# Reading side-chain changes in a nanobody against a universal stress protein

The target is a universal stress protein from Ferrovum sp.

Target sequence: MFTHLLIATDGSELSHKALTGGLGLAKDLQAKVTVYCAVIQYLPTSEFIVESPLEVMKQLEGIVDQHLAEAQTLACSLKVPIETRKSIELSAYEGIIECARAQGCDLILMASHGRRGLTGLILGSETQKVLTHSKIPVLVFR

Starting nanobody, numbered sequentially rather than by an antibody scheme: EVQLVESGGGLVQAGGSLRLSCVASGITVEDSLLAWYRQPPGNERDWVATILGGLMLYADSVKGRFTVSRDNAKNTLYLQMNSLEPEDTATYYCWDYINLIWGQGTLVTVSS

Folding the sequences together gives this model.
């Protein structure tokens, strides 16, 4: 039986499914919840005039803060207490795995990024990397 | 439109068995997160079982007596209930965690 869920979110509709489903599951299991969102470090190419990289990172953190605030609102409406975490990462999968380890999570919940209307869903690259590198079970919402 | 339709309820003597079905439409049971709940008369709905990929999770009150399963080809979630007790008397519901949808329920009455 799982005791501490990590729910990764990027603000997408698919990640909202992971959030909604994961919160309901955690309530039934009486499990703790950490909601995690990576702040992806982005360096402009030489084609940009880069006057304020700090300002770009502030905007990216603000977007992540908004996603985590929305998660908190949903969790409150479902009466499930959560903690939120973020970190600055080059790629989301490393942050997801490290946050799960650091917080002692025993299940990772995340969305896939797929193209509907073909023969099936295609897993996103970050989800594939989490599945490859995770030492704990991963539940993927499609 | 997502719909969940439970069936298989009825009157059964204590010690008996019953299998409930929940047929889904608008979703696939393989790609969904579904659970069984039950509501005893005059009480709140209680969680019974969840199927999570290849894992089955149970409330302590039914562990060892009930088995949750699915048939992807029939798009159906099942609850096999064995060694039934009068305390298992309830309306049993199928629940979709993602879409927040309940089925209409199927009544199970366990007589002593």
């Amino acid at each position: 039986m799982f005791t501490h869920l990590l729910i990764a979110t990027d603000g997408s509709e698919l990640s909202h499914k992971a959030l909604t489903g994961g919160l309901g599951l955690a309530k039934d299991l009486q499990a703790k919840v950490t909601v995690y969102c990576a702040v992806i470090q982005y360096l402009p190419t030489s084609e940009f005039i880069v006057e304020s990289p700090l300002e770009v990172m502030k905007q990216l953190e603000g977007i992540v803060d908004q996603h985590l605030a929305e998660a908190q609102t949903l969790a409150c409406s479902l009466k499930v207490p959560i903690e939120t975490r973020k970190s600055i990462e080059l790629s989301a999968y490393e942050g997801i795995i490290e946050c799960a380890r650091a917080q002692g999570c025993d299940l990772i919940l995340m969305a896939s990024h797929g193209r509907r209307g073909l023969t099936g869903l295609i897993l996103g690259s970050e989800t594939q990397k989490v599945l490859t590198h995770s030492k704990i079970p991963v539940l993927v919402f499609r | 439109e997502v719909q969940l339709v439970e069936s298989g309820g009825g009157l059964v003597q204590a010690g008996g068995s019953l299998r409930l079905s929940c047929v889904a439409s608008g979703i696939t049971v393989e790609d969904s997160l579904l659970a069984w709940y039950r509501q005893p008369p005059g009480n709140e709905r209680d969680w019974v079982a969840t199927i999570l990929g290849g894992l089955m999770l149970y409330a302590d009150s039914v562990k060892g007596r009930f088995t949750v399963s699915r048939d992807n080809a029939k798009n159906t979630l099942y609850l096999q209930m064995n060694s039934l007790e009068p305390e298992d008397t309830a309306t049993y519901y199928c629940w979709d965690y993602i879409n927040l949808i309940w089925g209409q329920g199927t009544l199970v009455t366990v007589s002593s």

All structures and binding outcomes here are computed predictions, with no measurements behind them.

## G54D

G54D likely disfavors complex formation strongly, so the starting design remains the baseline. This binder position, in the CDR2 loop, makes no lasting target contact as either glycine or aspartate. The contacts do not explain the loss.

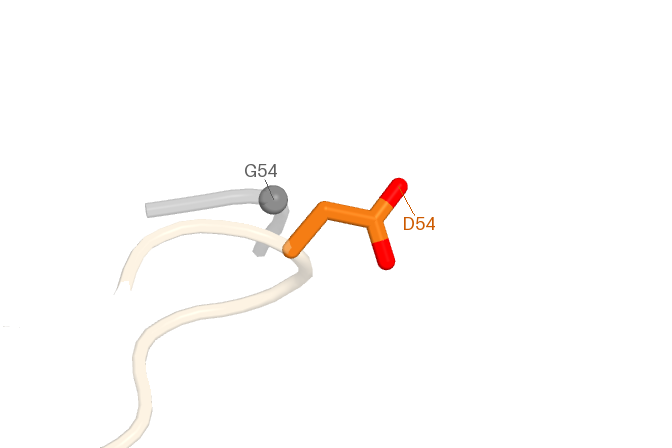
G54D, with the old residue gray and the new orange; target residues, blue elsewhere, are too distant to appear. Here and below, any dashes link polar atoms that lie close in one sampled model; the text counts only contacts that most of the models share.

## L33Y

The L33Y variant shows greatly reduced predicted binding. In the baseline, CDR1 residue L33 rests against target G21, L25 and F141. With tyrosine, the binder cannot be placed reliably. A rigid ring with a polar tip may fit this nonpolar patch poorly, and leucine stays.

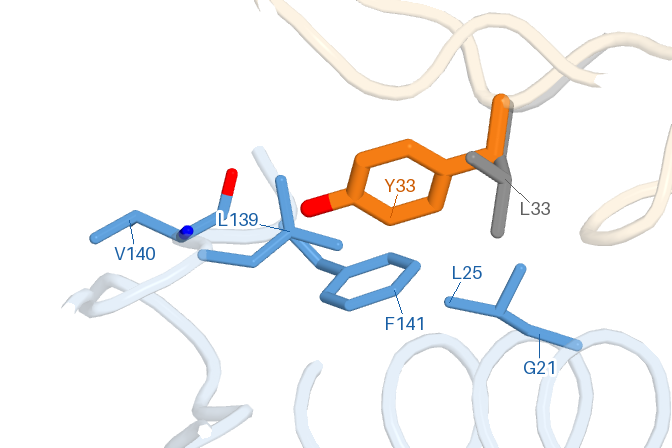
L33Y laid onto the baseline pose, with target G21, L25 and F141.

## I98T

Of the baseline and the I98T variant, the better predicted binder is the baseline. Both side chains at this CDR3 position meet target K17 and F141, but the smaller, more polar threonine probably buries less nonpolar surface. Binder L52 also loses target F2. The change is dropped.

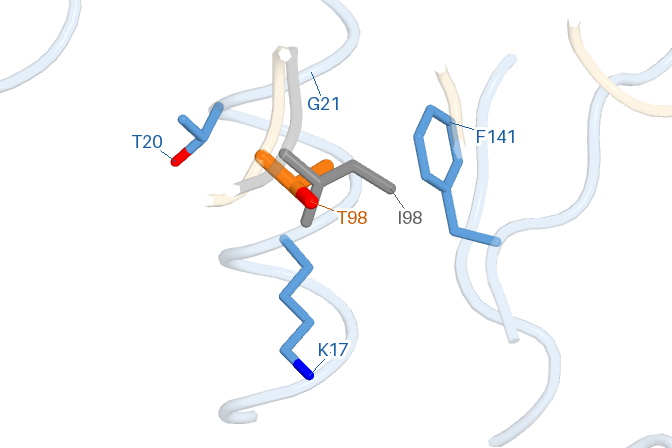
I98T beside target K17, T20, G21 and F141.

## D31S/L100D

With D31S/L100D, the binder is expected to bind far less readily, and neither change is kept. Baseline D31 in CDR1 only grazes target R142, while L100 in CDR3 lies against target T20. The variant has no dependable pose. Burying a charge in place of leucine could be costly, though the two effects cannot be separated.

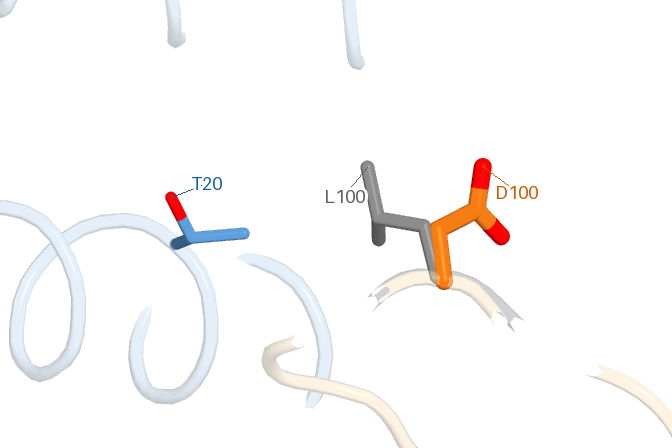
L100D laid onto the baseline pose, next to target T20.

## L57T

Compared with the baseline, the binder carrying L57T gains predicted affinity and becomes the new baseline. Threonine keeps this CDR2 position's contact with target L29, and binder L55 picks up target M1. Meanwhile, binder L33, W47 and L52 lose target G21, L29 and L25, respectively. This mixed exchange offers no clear reason for the gain.

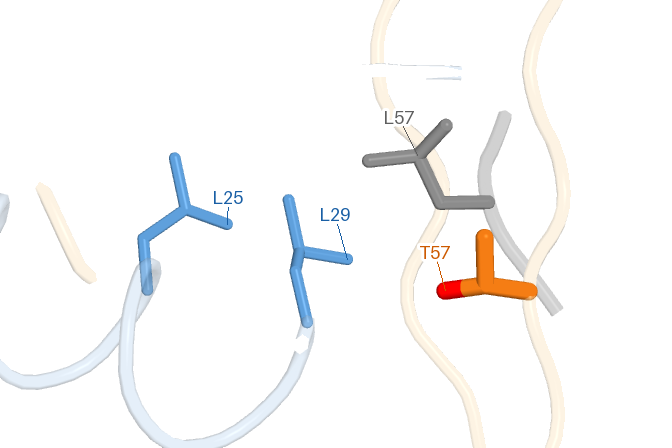
L57T beside target L25 and L29.

## L52I/Y97V/L100F

L52I/Y97V/L100F likely disfavors complex formation by a wide margin and is set aside. Before the changes, binder L52 touches target F2, and binder L100 touches target T20. CDR3 residue Y97 lies along target helix residues G24, L25 and D28, hydrogen-bonding to D28. No reliable pose emerges afterward. Valine has neither tyrosine's reach nor its hydroxyl, making it a plausible but unproven culprit.

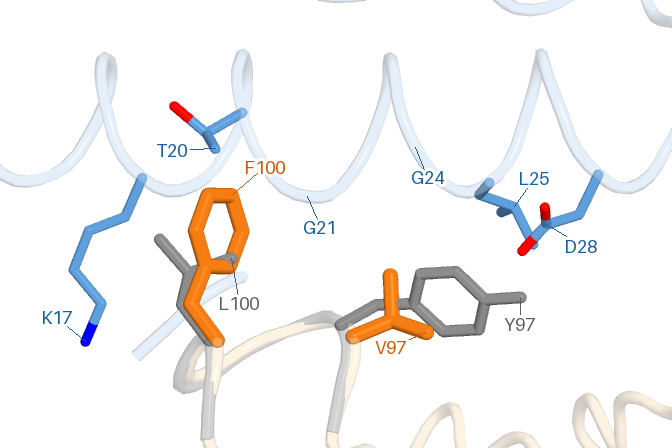
Y97V and L100F laid onto the baseline pose, with target T20, G24, L25 and D28.

## L33M/L52F

The L33M/L52F variant shows improved predicted binding, and both changes carry forward. Binder L33 rests on target L25, whereas M33 also reaches G21 and F141. In CDR2, position 52 trades target F2 for the strand residues L139 and F141. Flexible methionine may adapt where tyrosine cannot, and phenylalanine offers the strand a broad nonpolar face, but neither is tested alone.

The pose also shifts. Binder D31 gains a salt bridge to target R142, while binder W47 and T50 gain target L29 and L25, respectively. In exchange, binder L55, T57 and Y97 lose their respective packing against target M1, L29 and L25.

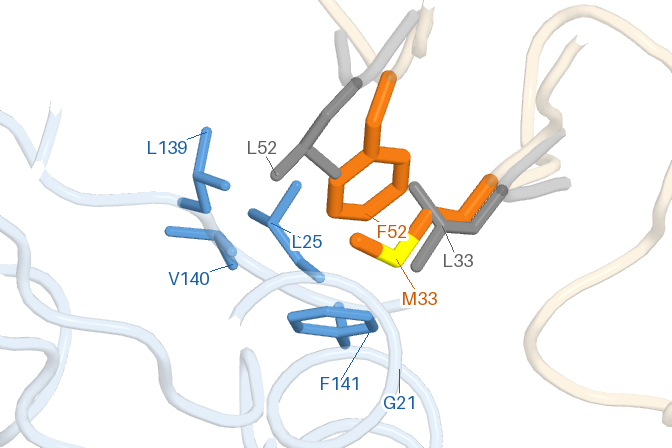
L33M/L52F with target G21, L25, L139 and F141, the old binder laid onto the new pose.

## L55V

Between the baseline and the L55V variant, the baseline is predicted to bind better and is retained. CDR2 residue L55 contacts target F2 and L139, whereas valine merely brushes target M1, perhaps because it is too short. The pose shifts: despite some new contacts, binder M33 loses target G21 and F141, and the salt bridge breaks.

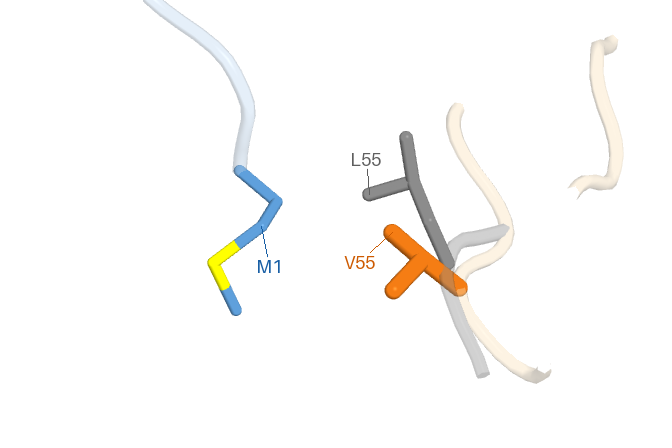
L55V near target M1, the old binder laid onto the new pose.

## D31H/T57P

With D31H/T57P, the binder is expected to bind less readily, so the baseline stands. Histidine gives up the salt bridge to target R142. Proline settles against target M1 and L29, where threonine only skims L25 and L29. As the pose shifts, binder M33 trades target G21 and F141 for L139, and binder W47 loses target L29. The lost charge pair or the repacking could be responsible.

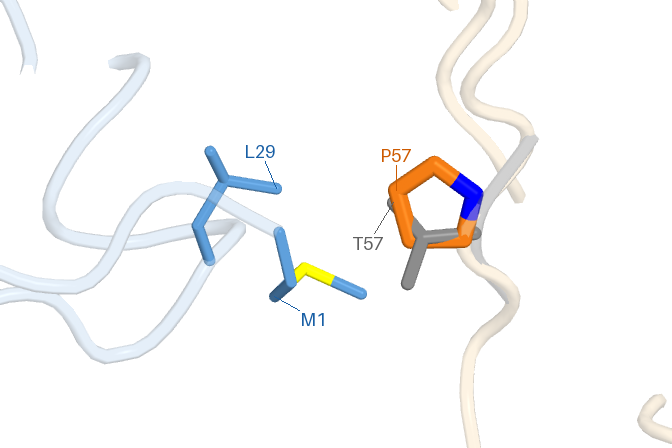
T57P with target M1 and L29, the old binder laid onto the new pose.

## T50Y/F52I

Relative to the baseline, T50Y/F52I brings a large loss of predicted affinity and is discarded. In the baseline's CDR2, T50 meets target L25, and F52 covers target L139 and F141. The variant's placement is uncertain. Tyrosine may crowd the helix, isoleucine may cover the strand less well, or both.

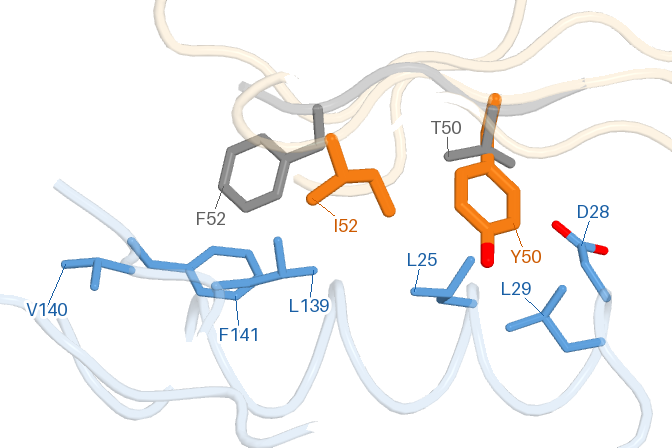
T50Y/F52I laid onto the baseline pose, with target L25, D28, L139 and F141.

## T50I/Y97S

T50I/Y97S likely makes complex formation much less favorable and is not kept. Baseline T50 contacts target L25, and baseline Y97 contacts target G24 and D28. The variant yields no trustworthy pose. Serine retains a hydroxyl but is probably too short to preserve the hydrogen bond to D28. The bulkier isoleucine may also contribute.

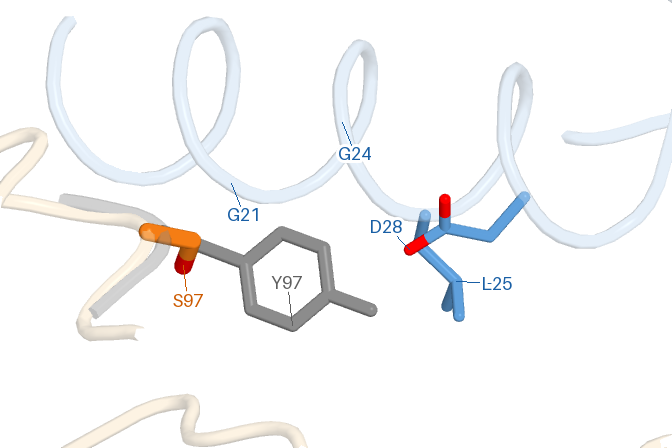
Y97S laid onto the baseline pose, with target G21, G24, L25 and D28.

## G54D/M56L/T57L

The G54D/M56L/T57L variant shows improved predicted binding and becomes the baseline. CDR2 positions 54 and 56 make no persistent target contact before or after. Position 57 goes from light contact to packing against target M1, F2 and L29, a plausible source of the gain, though it is not isolated. The salt bridge to target R142 disappears, so it seems dispensable.

Notice the role of context. Leucine at 57 earlier loses to threonine, but there it reaches only target L29, and the intervening pose shift may explain its wider reach now. Likewise, G54D is harmful alone in the starting design yet tolerated in this combination.

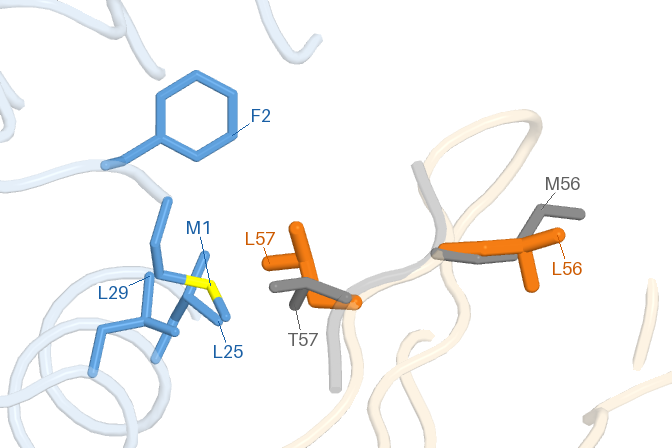
M56L and T57L with target M1, F2, L25 and L29.

## T50I/L57F/Y97H

Of the baseline and the T50I/L57F/Y97H variant, the baseline is by far the better predicted binder and stays. The changes put at risk binder T50's contact with target L25, L57's with target M1, F2 and L29, and Y97's with target G24 and D28. No convincing pose results. Histidine may fall short of D28, or the larger residues at 50 and 57 may crowd the interface.

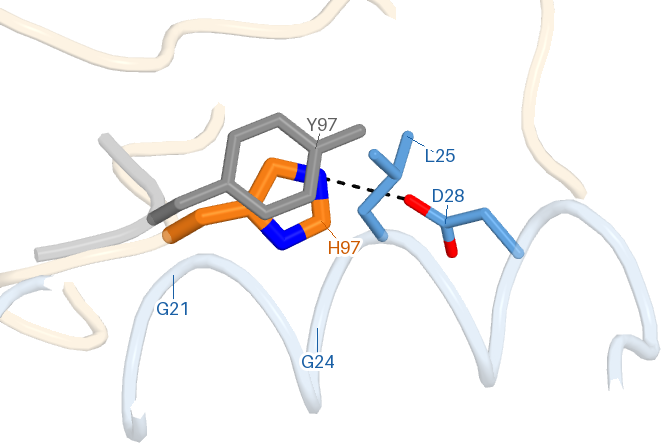
Y97H beside target G21, G24, L25 and D28.

## T50A/Y58R

With T50A/Y58R, the binder is expected to bind far less readily, and the pair is dropped. Alanine barely reaches target L25, which threonine packs against. At CDR2 position 58, tyrosine grazes target M1, while arginine finds no stable partner. Binder Y97 regains target L25, but binder M33 loses target F141. Looser packing or the added charge may matter, though these modest contact differences hardly explain so large a loss.

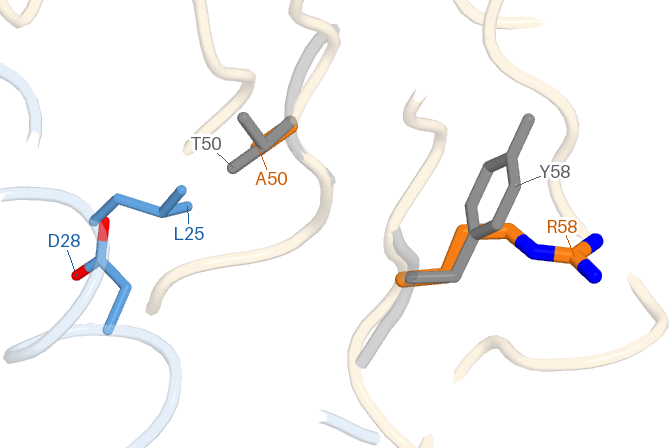
T50A/Y58R with target L25 and D28.

## F52R/Y58R

Compared with the baseline, the binder carrying F52R/Y58R shows a large loss of predicted affinity and is rejected. Baseline F52 lies on target L139 and F141, and baseline Y58 just touches target M1. The variant cannot be positioned with confidence. A charge probably suits that nonpolar strand surface poorly, although Y58R, shared with the previous design, could also be responsible.

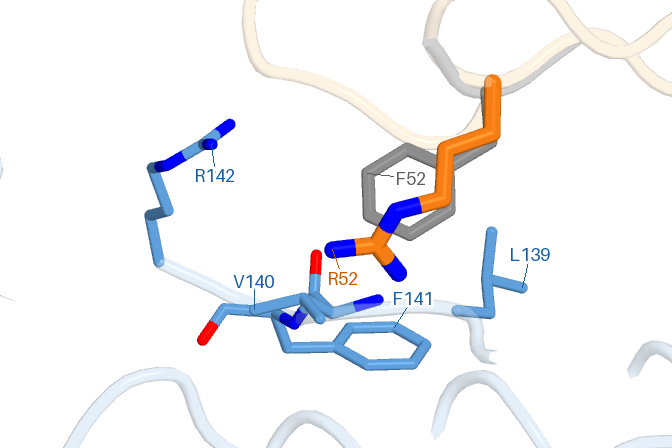
F52R laid onto the baseline pose, with target L139, V140, F141 and R142.

## L33M/L52F/G54D/M56L and what the target wants

The best design carries L33M/L52F/G54D/M56L, with position 57 back at leucine. It is predicted to bind far better than the start, through a confidently modelled interface.

Final sequence: EVQLVESGGGLVQAGGSLRLSCVASGITVEDSMLAWYRQPPGNERDWVATIFGDLLLYADSVKGRFTVSRDNAKNTLYLQMNSLEPEDTATYYCWDYINLIWGQGTLVTVSS

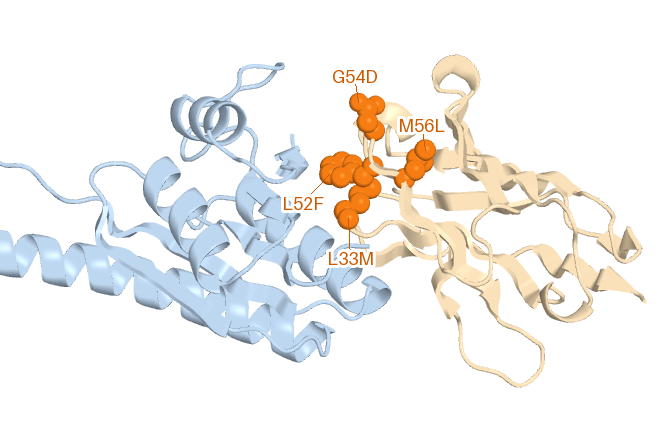
The final complex, target pale blue and binder pale orange, with side chains that differ from the start as orange spheres.

The predictions favor a largely nonpolar binding face. Flexible M33 spans target G21, L25 and F141, and aromatic F52 covers target L139 and F141. Leucines at binder 55 and 57 gather around target F2, alongside framework W47 on target M1, D28 and L29. In CDR3, hydrophobic I98 meets target K17 and F141, and L100 meets target T20 and L78.

The polar anchor is target D28, which hydrogen-bonds to binder Y97 and framework Y37. Every design replacing Y97, or the compact T50 against target L25, fares much worse, though always alongside other changes.

The predictions disfavor tyrosine at binder 33, valine at 55 and threonine at 98. Less directly, they argue against charges at 52 and 100, where nonpolar side chains appear to suit this target better.